User: The target is a Nudix hydrolase domain-containing protein from Deinococcus, with this sequence: MRNLLVWVVVQDEGGRVLLGRRDGSAYGHGLWGLPGGGVERGEGLPEAAAREVWEETGLSLDPAGLSLLGVRRYEVDGAQGTDFLFRTLAWEGEPQPLHKTSEVAWFAPDALPADALPWIAPLLDAHLRRGARLTEQLRDVREARVIA

The starting design is an 80-residue minibinder: NLRLIIFQMKSTVRVYGELAEEFSRVLAELINGEGSGRTPAQLIAELRVLAKKMARLAKKYPQLARKRIRELRRELRARQ

This is the structural model for those sequences.
């Protein structure tokens, strides 16, 4: 099965990013992750990103205000797919742990908690810090090979 | 942004429905003794978490409706 996922970096003025502790899903239960998920049939990518953030955290995003940080292709641990990573610096509301989320909190992108999903830190390092547009993670989720 | 508010209202109803279905499954496990082997205390704790999330969503829906009405009024005034 090939996944098509969106992830969203909600970043505050101090440069911290919002993570949610995953709950009630088969993947990554109990680990911190970015807000995000699958793209529904007929749904645009920015709209999917805004929907997932709203459902999981209650934050209201304008899809037109999202910028694309990059694209990640992965094939690790029997899973494969393509992730679209968006960023927003603007939202309305205060984050709450809602759908499939048990906690929400802000973290420095270079100091994620030890119990974060292991592919997130290298993804943020490549796309957010270094400005990469396309990465691959084919063997080790702790490594993000920069393609462009 | 009226399309965003409509989308959020529809999404809120859908997520509420998913939480209600999960609540029903956990409740059935507690009542019937069928399922994952979780203790009654664990099942009750999960029901409380689900109920809190449902309550949070239920509060959001009227807020979205009021916001939509305000934005519609602004749009109509801008046409005059």
């Amino acid at each position: 099965m090939r996944n098509l996922l969106v992830w969203v970096v909600v970043q505050d003025e101090g440069g911290r990013v919002l993570l949610g502790r995953r709950d009630g899903s088969a993947y990554g239960h109990g680990l911190w992750g970015l807000p995000g998920g699958g793209v529904e049939r007929g749904e645009g990518l920015p709209e999917a990103a805004a929907r997932e953030v709203w459902e999981e955290t209650g934050l209201s995003l304008d899809p037109a205000g999202l910028s694309l940080l990059g694209v990640r292709r992965y094939e690790v641990d029997g899973a494969q797919g393509t992730d679209f990573l968006f960023r927003t610096l603007a939202w309305e509301g205060e984050p709450q742990p809602l759908h499939k989320t048990s906690e929400v909190a802000w973290f420095a992108p270079d100091a994620l908690p030890a119990d974060a999903l292991p592919w997130i830190a290298p993804l943020l390092d490549a796309h957010l810090r270094r400005g990469a547009r396309l990465t691959e993670q084919l063997r080790d989720v702790r490594e993000a090979r920069v393609i462009a | 942004n009226l399309r965003l508010i409509i989308f959020q209202m529809k999404s809120t109803v859908r997520v509420y429905g998913e939480l209600a279905e999960e609540f029903s499954r956990v409740l059935a496990e507690l009542i019937n003794g069928e399922g994952s082997g979780r203790t009654p205390a664990q099942l009750i704790a999960e029901l409380r978490v689900l109920a809190k999330k449902m309550a949070r969503l239920a509060k959001k829906y009227p807020q979205l409706a009021r916001k939509r009405i305000r934005e519609l009024r602004r749009e109509l005034r801008a046409r005059q």

How does it sit on the target?

Model: None of these binders has been made or assayed, so all structures and outcomes are predictions. Two helices form the interface. In the binder's first helix, Q8 and T12 meet the target's W54, while S11, R14, V15 and E18 gather around target E55 and H99. In the second, K53 and R56 reach the target loop around L98, K60 and L64 rest against W54, and K67 pairs with target E92.

User: Binder T12 hydrogen-bonds to target W54. Is T12→M a neutral change as far as binding goes?

Model: No, it's predicted to be detrimental, so the starting design remains the incumbent, the best so far and the base for the next variant. No reliable pose emerges. Methionine lacks threonine's hydroxyl and may be too long for this spot.

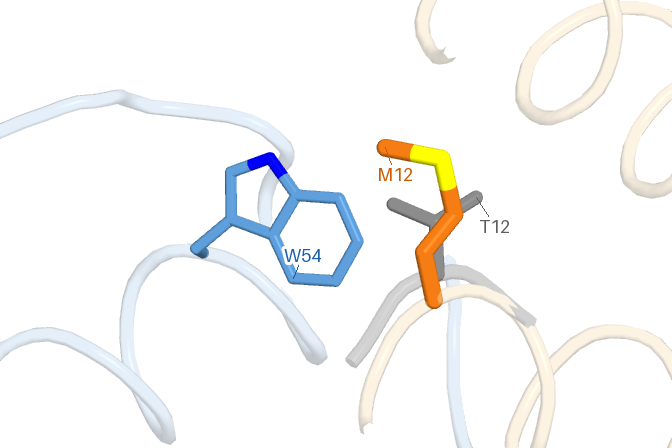
T12→M beside target W54, with the old side chain gray, the new one orange and target residues blue. Dashes in these pictures mark polar contacts in a single prediction; the text goes by what most predictions agree on, which may be fewer bonds.

User: Binder K60 lies against target W54. Is the K60→V variant a weaker or stronger partner for the target?

Model: Apparently neither, by prediction, and the incumbent stays. V60 touches target L98 instead, while binder K53 loses its contacts with L98 and T101. The new nonpolar contact may offset the losses.

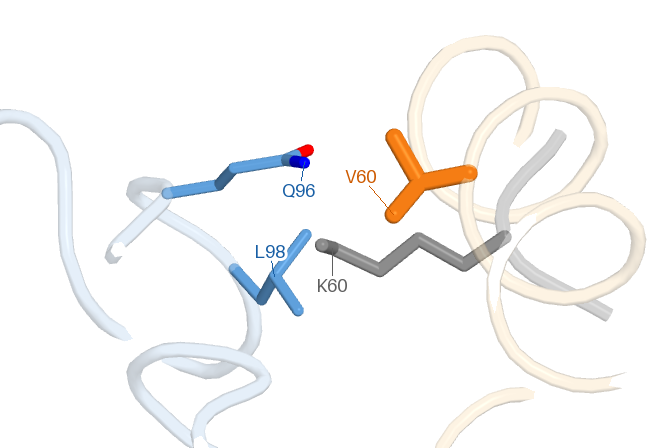
K60→V near target Q96 and L98, with the old binder laid onto the new pose.

User: Binder Q8 hydrogen-bonds to target W54 and S60, and both it and binder L64 lean on W54. With Q8→L and L64→D, does the variant still hold onto the target as well as before?

Model: No, it's expected to hold on less well, and is set aside with its placement uncertain. Leucine cannot make glutamine's side-chain hydrogen bonds, and aspartate puts a charge beside an aromatic ring. Either could be responsible.

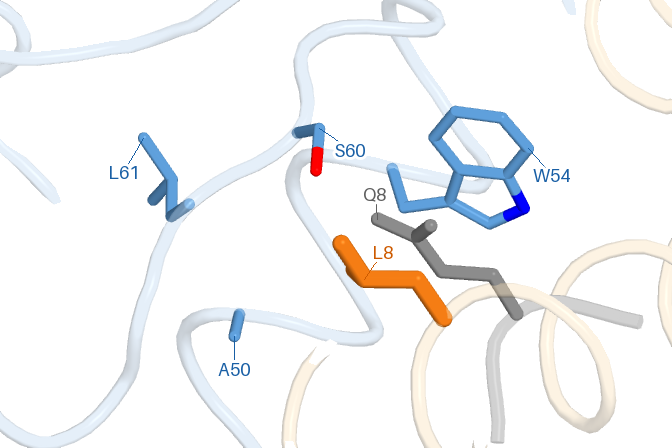
Q8→L overlaid on the earlier pose, among target A50, W54, S60 and L61.

User: Binder F7 touches target R51. Binder K53 forms a salt bridge with target D23, rests on L98 and hydrogen-bonds to the backbone of L98 and T101. Is binding better after F7→M with K53→F, or not?

Model: Not better. It's predicted to be worse, with no dependable pose, so the pair is dropped. Losing lysine's polar contacts is a plausible cause, though this variant cannot separate the two substitutions.

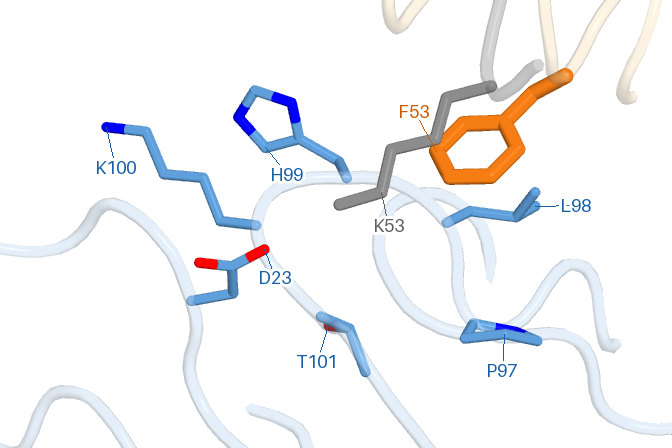
K53→F with target D23 and the loop from P97 to T101.

User: E46, in the binder's second helix, has no lasting target contact. Is E46→R neutral for binding?

Model: No, it's computed to be beneficial, and this variant becomes the incumbent. R46 forms a salt bridge with target D23. A long, positive side chain probably suits that acidic neighbor better than another negative charge.

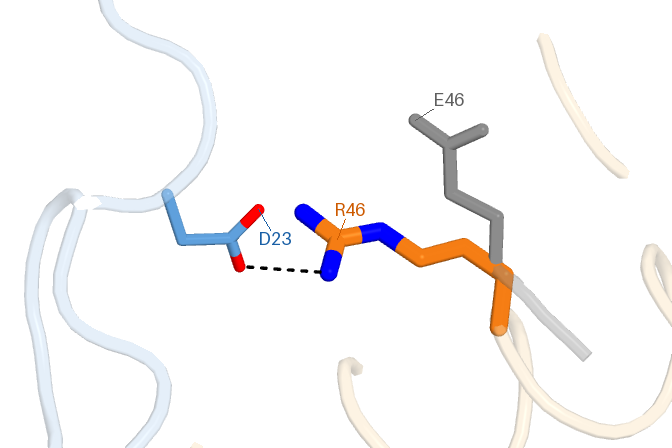
E46→R beside target D23.

User: Binder V15 nestles against target E55 and H99. Does V15→S make a weaker or stronger partner?

Model: Much weaker, the prediction suggests, so valine stays. The variant has no convincing pose. Serine is smaller and polar, and probably leaves the space between those target side chains poorly filled.

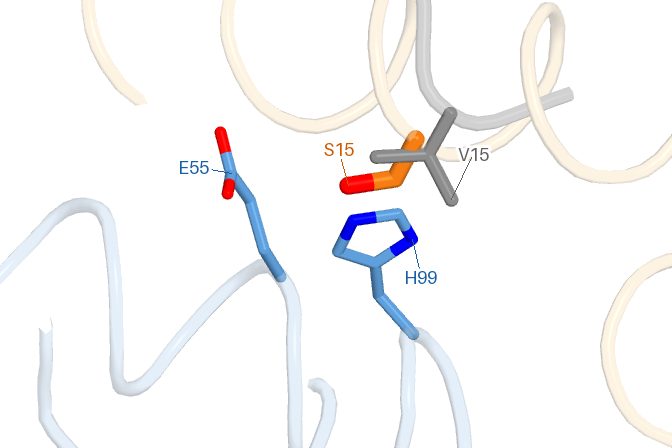
V15→S overlaid on the earlier pose, beside target E55 and H99.

User: I6, in the binder's first helix, makes no consistent target contact. Binder R56 lies against target Q96 and L98 and hydrogen-bonds to the P97 backbone. Does a variant with I6→G and R56→I hold on as well as before?

Model: Yes, and far better in the model, so both substitutions enter the incumbent. G6 also lacks a consistent contact, while I56 keeps touching Q96 and L98 without the hydrogen bond. A compact hydrophobic side chain may suit L98, but neither substitution can be credited alone.

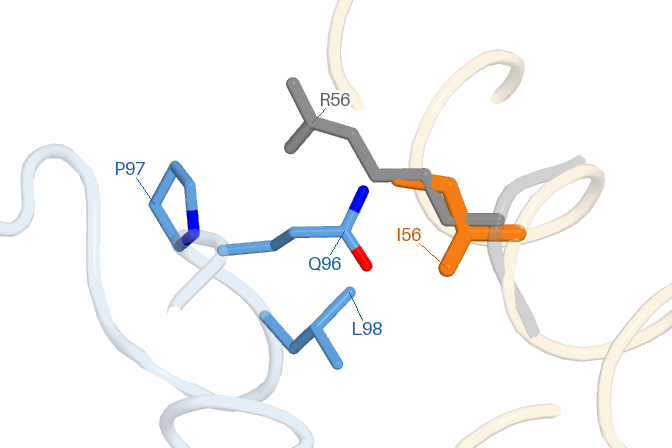
R56→I with target Q96, P97 and L98.

User: L57, in the binder's second helix, only grazes target L98. Is binding better after L57→E, or not?

Model: No, predicted binding is worse, and leucine is retained. E57 finds no regular partner. Binder L4 gains contact with target A50 and R51, and binder F7 with target E40. However, the binder loses the hydrogen bonds from Q8 to S60 and T12 to W54, along with I56's contact with Q96. A charge here may disturb how the helices sit.

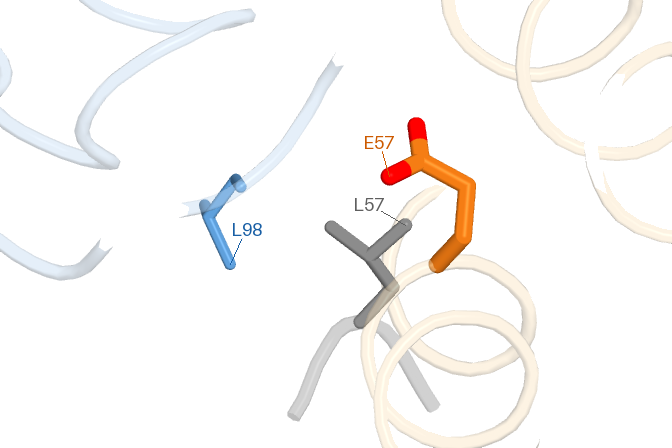
L57→E near target L98.

User: In the incumbent, K53 touches target L98 and hydrogen-bonds to the backbone of L98 and T101. Is K53→E a neutral change?

Model: No, it's predicted to be highly detrimental and is not kept. The pose becomes uncertain. Lysine can donate hydrogen bonds to backbone carbonyls, whereas glutamate cannot and may also be repelled by target D23.

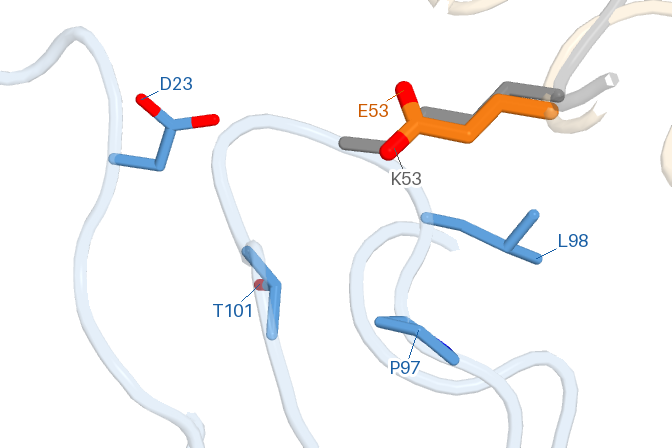
K53→E overlaid on the earlier pose, with target D23, P97, L98 and T101.

User: Binder I56 sits against target Q96 and L98. Is the I56→V variant a weaker or stronger partner?

Model: Apparently neither, as modelled, so I56 stays. Valine reaches the same two residues, which suggests that isoleucine's extra carbon adds little.

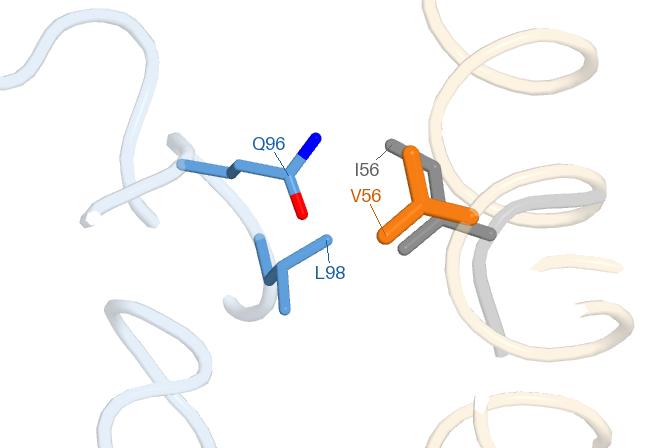
I56→V beside target Q96 and L98.

User: Binder F7 has no persistent target contact in this incumbent. With F7→M alone, does the variant hold on as well as before?

Model: Yes, and even better by prediction, making it the new incumbent. M7 lies against target R51, perhaps because a flexible chain fits there more easily than a rigid ring. This points toward K53→F as the trouble in the earlier pair, although the background differs.

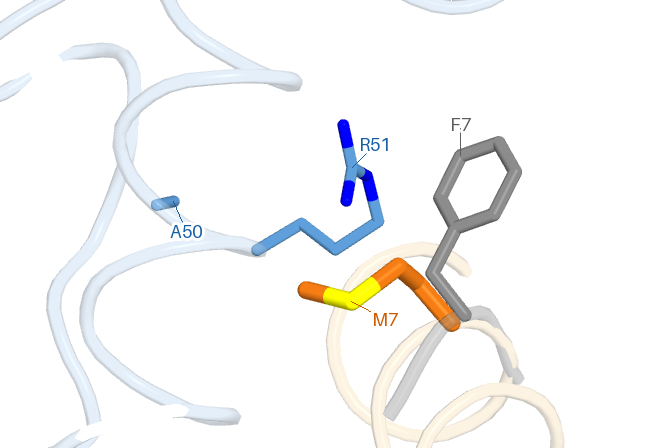
F7→M near target A50 and R51.

User: With M7 in place, binder K53 keeps its contacts with target L98 and T101. Is binding better after K53→E now, or not?

Model: Not better. It's again computed to be far worse, without a trustworthy pose, and lysine stays. The change in the first helix evidently does not compensate for reversing this charge.

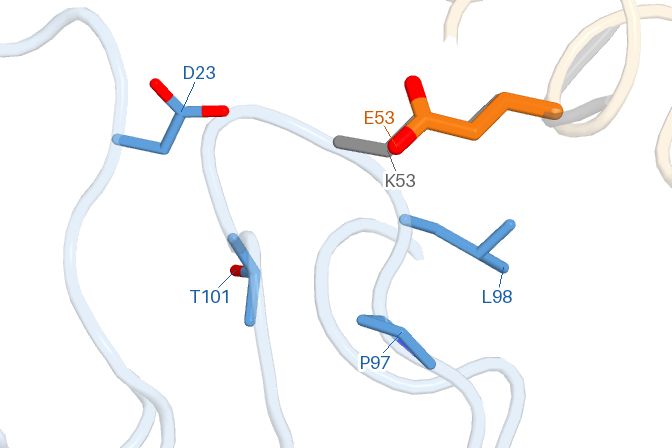
K53→E in the M7 background, overlaid on the earlier pose with target D23, P97, L98 and T101.

User: Binder E18 hydrogen-bonds to target H99, and binder K60 rests on target W54. Are E18→D and K60→L together neutral?

Model: No, they're predicted to be very detrimental and are discarded. No clear placement emerges. The shorter aspartate may fail to reach H99, or leucine may fit poorly by W54. The earlier tolerance of valine at position 60 hints at the former, but doesn't settle it.

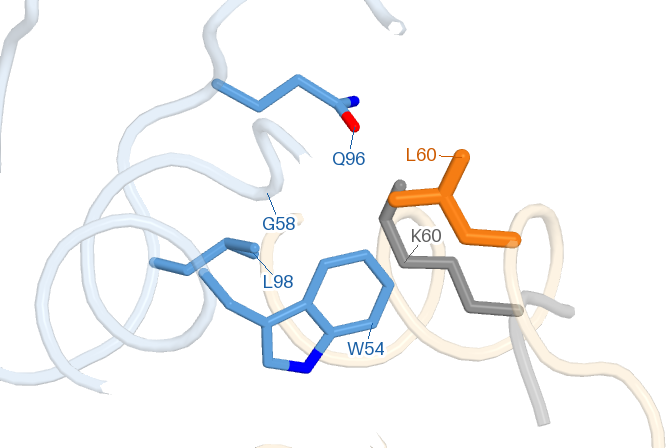
K60→L overlaid on the earlier pose, with target W54, G58, Q96 and L98.

User: Binder K53 offers the target both contact with L98 and hydrogen bonds to the loop backbone. Is the K53→V variant a weaker or stronger partner?

Model: Far weaker, it appears from the model, so the incumbent stands. V53 still touches L98, but the hydrogen bonds vanish and the binder shifts. It also loses Q8's backbone hydrogen bond with target W54, I56's contact with Q96 and K67's salt bridge with E92. Touching L98 seems insufficient.

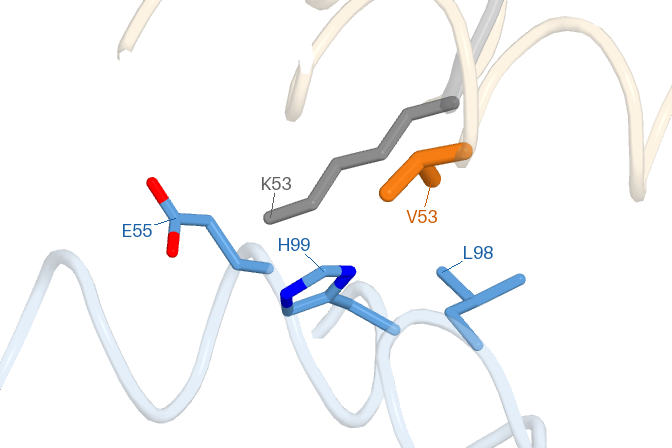
K53→V with target E55, L98 and H99, the old binder laid onto the new pose.

User: If K53→I replaces that same loop-bonding lysine, does the variant hold on as well as before?

Model: No, it's expected to hold on far less well, and is not adopted. Its position on the target is unresolved. Isoleucine offers more nonpolar surface than valine, but presumably that cannot replace the amino group.

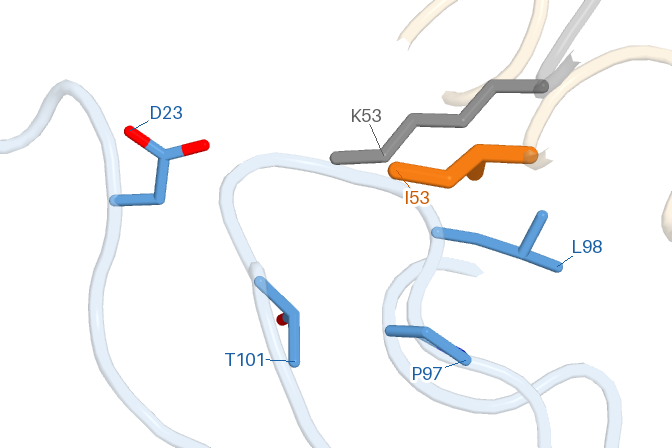
K53→I overlaid on the earlier pose, near target D23, P97, L98 and T101.

User: And at that same contact with target L98 and T101, is binding better after K53→L, or not?

Model: No, it's far worse in the prediction, with no settled pose, so K53 remains. Leucine suits helices well, which makes the missing charged tip a likelier explanation than poor helix formation.

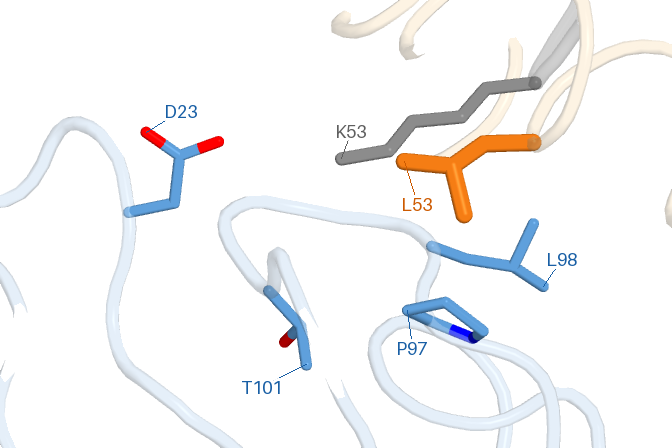
K53→L overlaid on the earlier pose, beside target D23, P97, L98 and T101.

User: K53→F puts a ring where the lysine meets that target loop. Is it neutral as a single substitution?

Model: No, it's modelled as strongly detrimental, and the incumbent is unchanged. The variant cannot be placed reliably. Like the other replacements here, phenylalanine has neither a positive charge nor a side-chain hydrogen-bond donor, which is probably their shared problem.

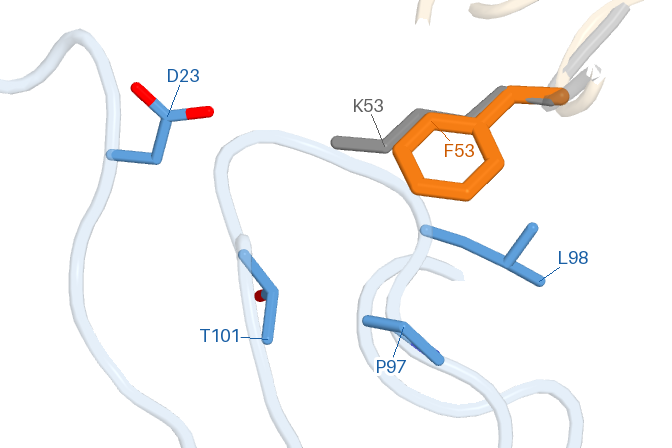
K53→F overlaid on the earlier pose, with target D23, P97, L98 and T101.

User: Binder R14 forms a salt bridge with target E55 but lies near the target's positive R51. Is the R14→E variant a weaker or stronger partner?

Model: Much weaker, by prediction, so arginine stays. There is no credible pose. Glutamate would relieve repulsion from R51, but facing target E55 and nearby E40 with another acid probably costs more.

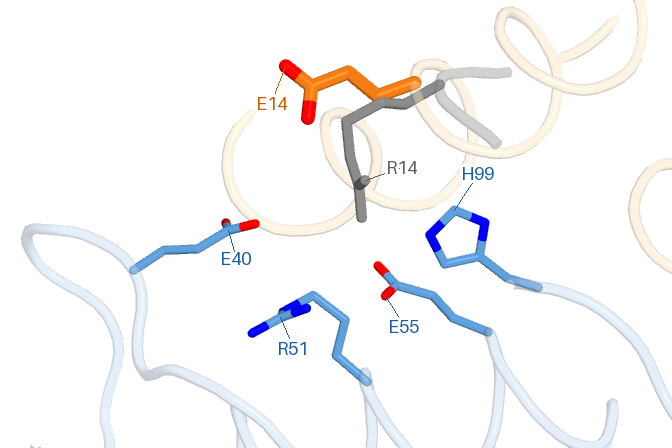
R14→E among target E40, R51, E55 and H99.

User: Binder M7 lies against target R51. Does the M7→N variant still hold on as well as before?

Model: Yes, about as well in the model, and the incumbent keeps M7. N7 has no regular target contact, so touching R51 does not by itself explain methionine's advantage over phenylalanine. Removing the ring may matter more.

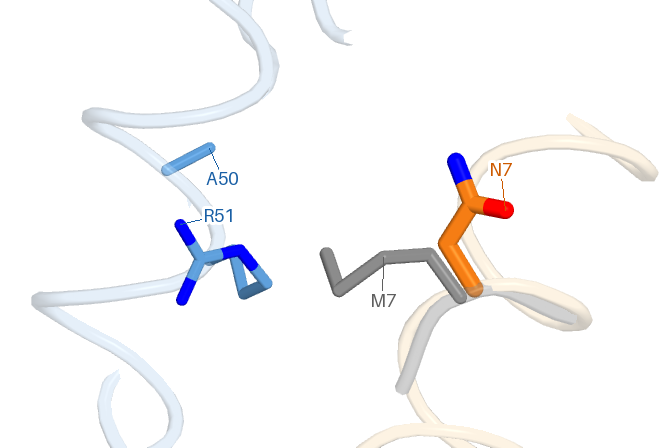
M7→N near target A50 and R51.

User: Which design comes out best overall?

Model: The incumbent carrying I6→G, F7→M, E46→R and R56→I, which is predicted to bind far better than the start and has a confidently modelled interface: NLRLIGMQMKSTVRVYGELAEEFSRVLAELINGEGSGRTPAQLIARLRVLAKKMAILAKKYPQLARKRIRELRRELRARQ

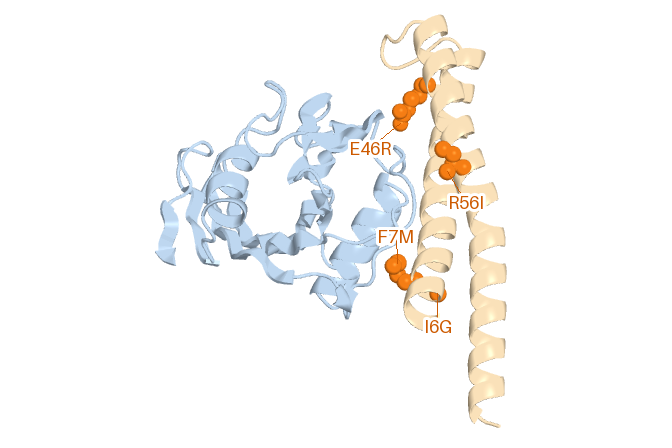
The final complex, with the target pale blue, the binder pale orange and side chains that differ from the start as orange spheres.

User: What does this target want from a binder?

Model: The predictions favor positive side chains at three binder positions: R14 facing target E55, R46 facing D23, and K53 donating hydrogen bonds to the backbone of L98 and T101. Those hydrogen bonds may not be lysine's whole contribution, since the K60→V variant loses them at no clear cost.

They also favor compact nonpolar side chains, with valine at binder position 15 against target E55 and H99, and isoleucine or valine at 56 against Q96 and L98. Around target W54, the preferred design keeps T12 along with Q8, K60 and L64, and it keeps E18 for target H99, though the evidence for Q8, L64 and E18 comes only from paired substitutions. Binder position 7 accepts methionine or asparagine.

The changes to avoid, on these predictions, are acids at binder positions 14, 53 and 57, methionine at 12, serine at 15, and hydrophobic replacements for K53.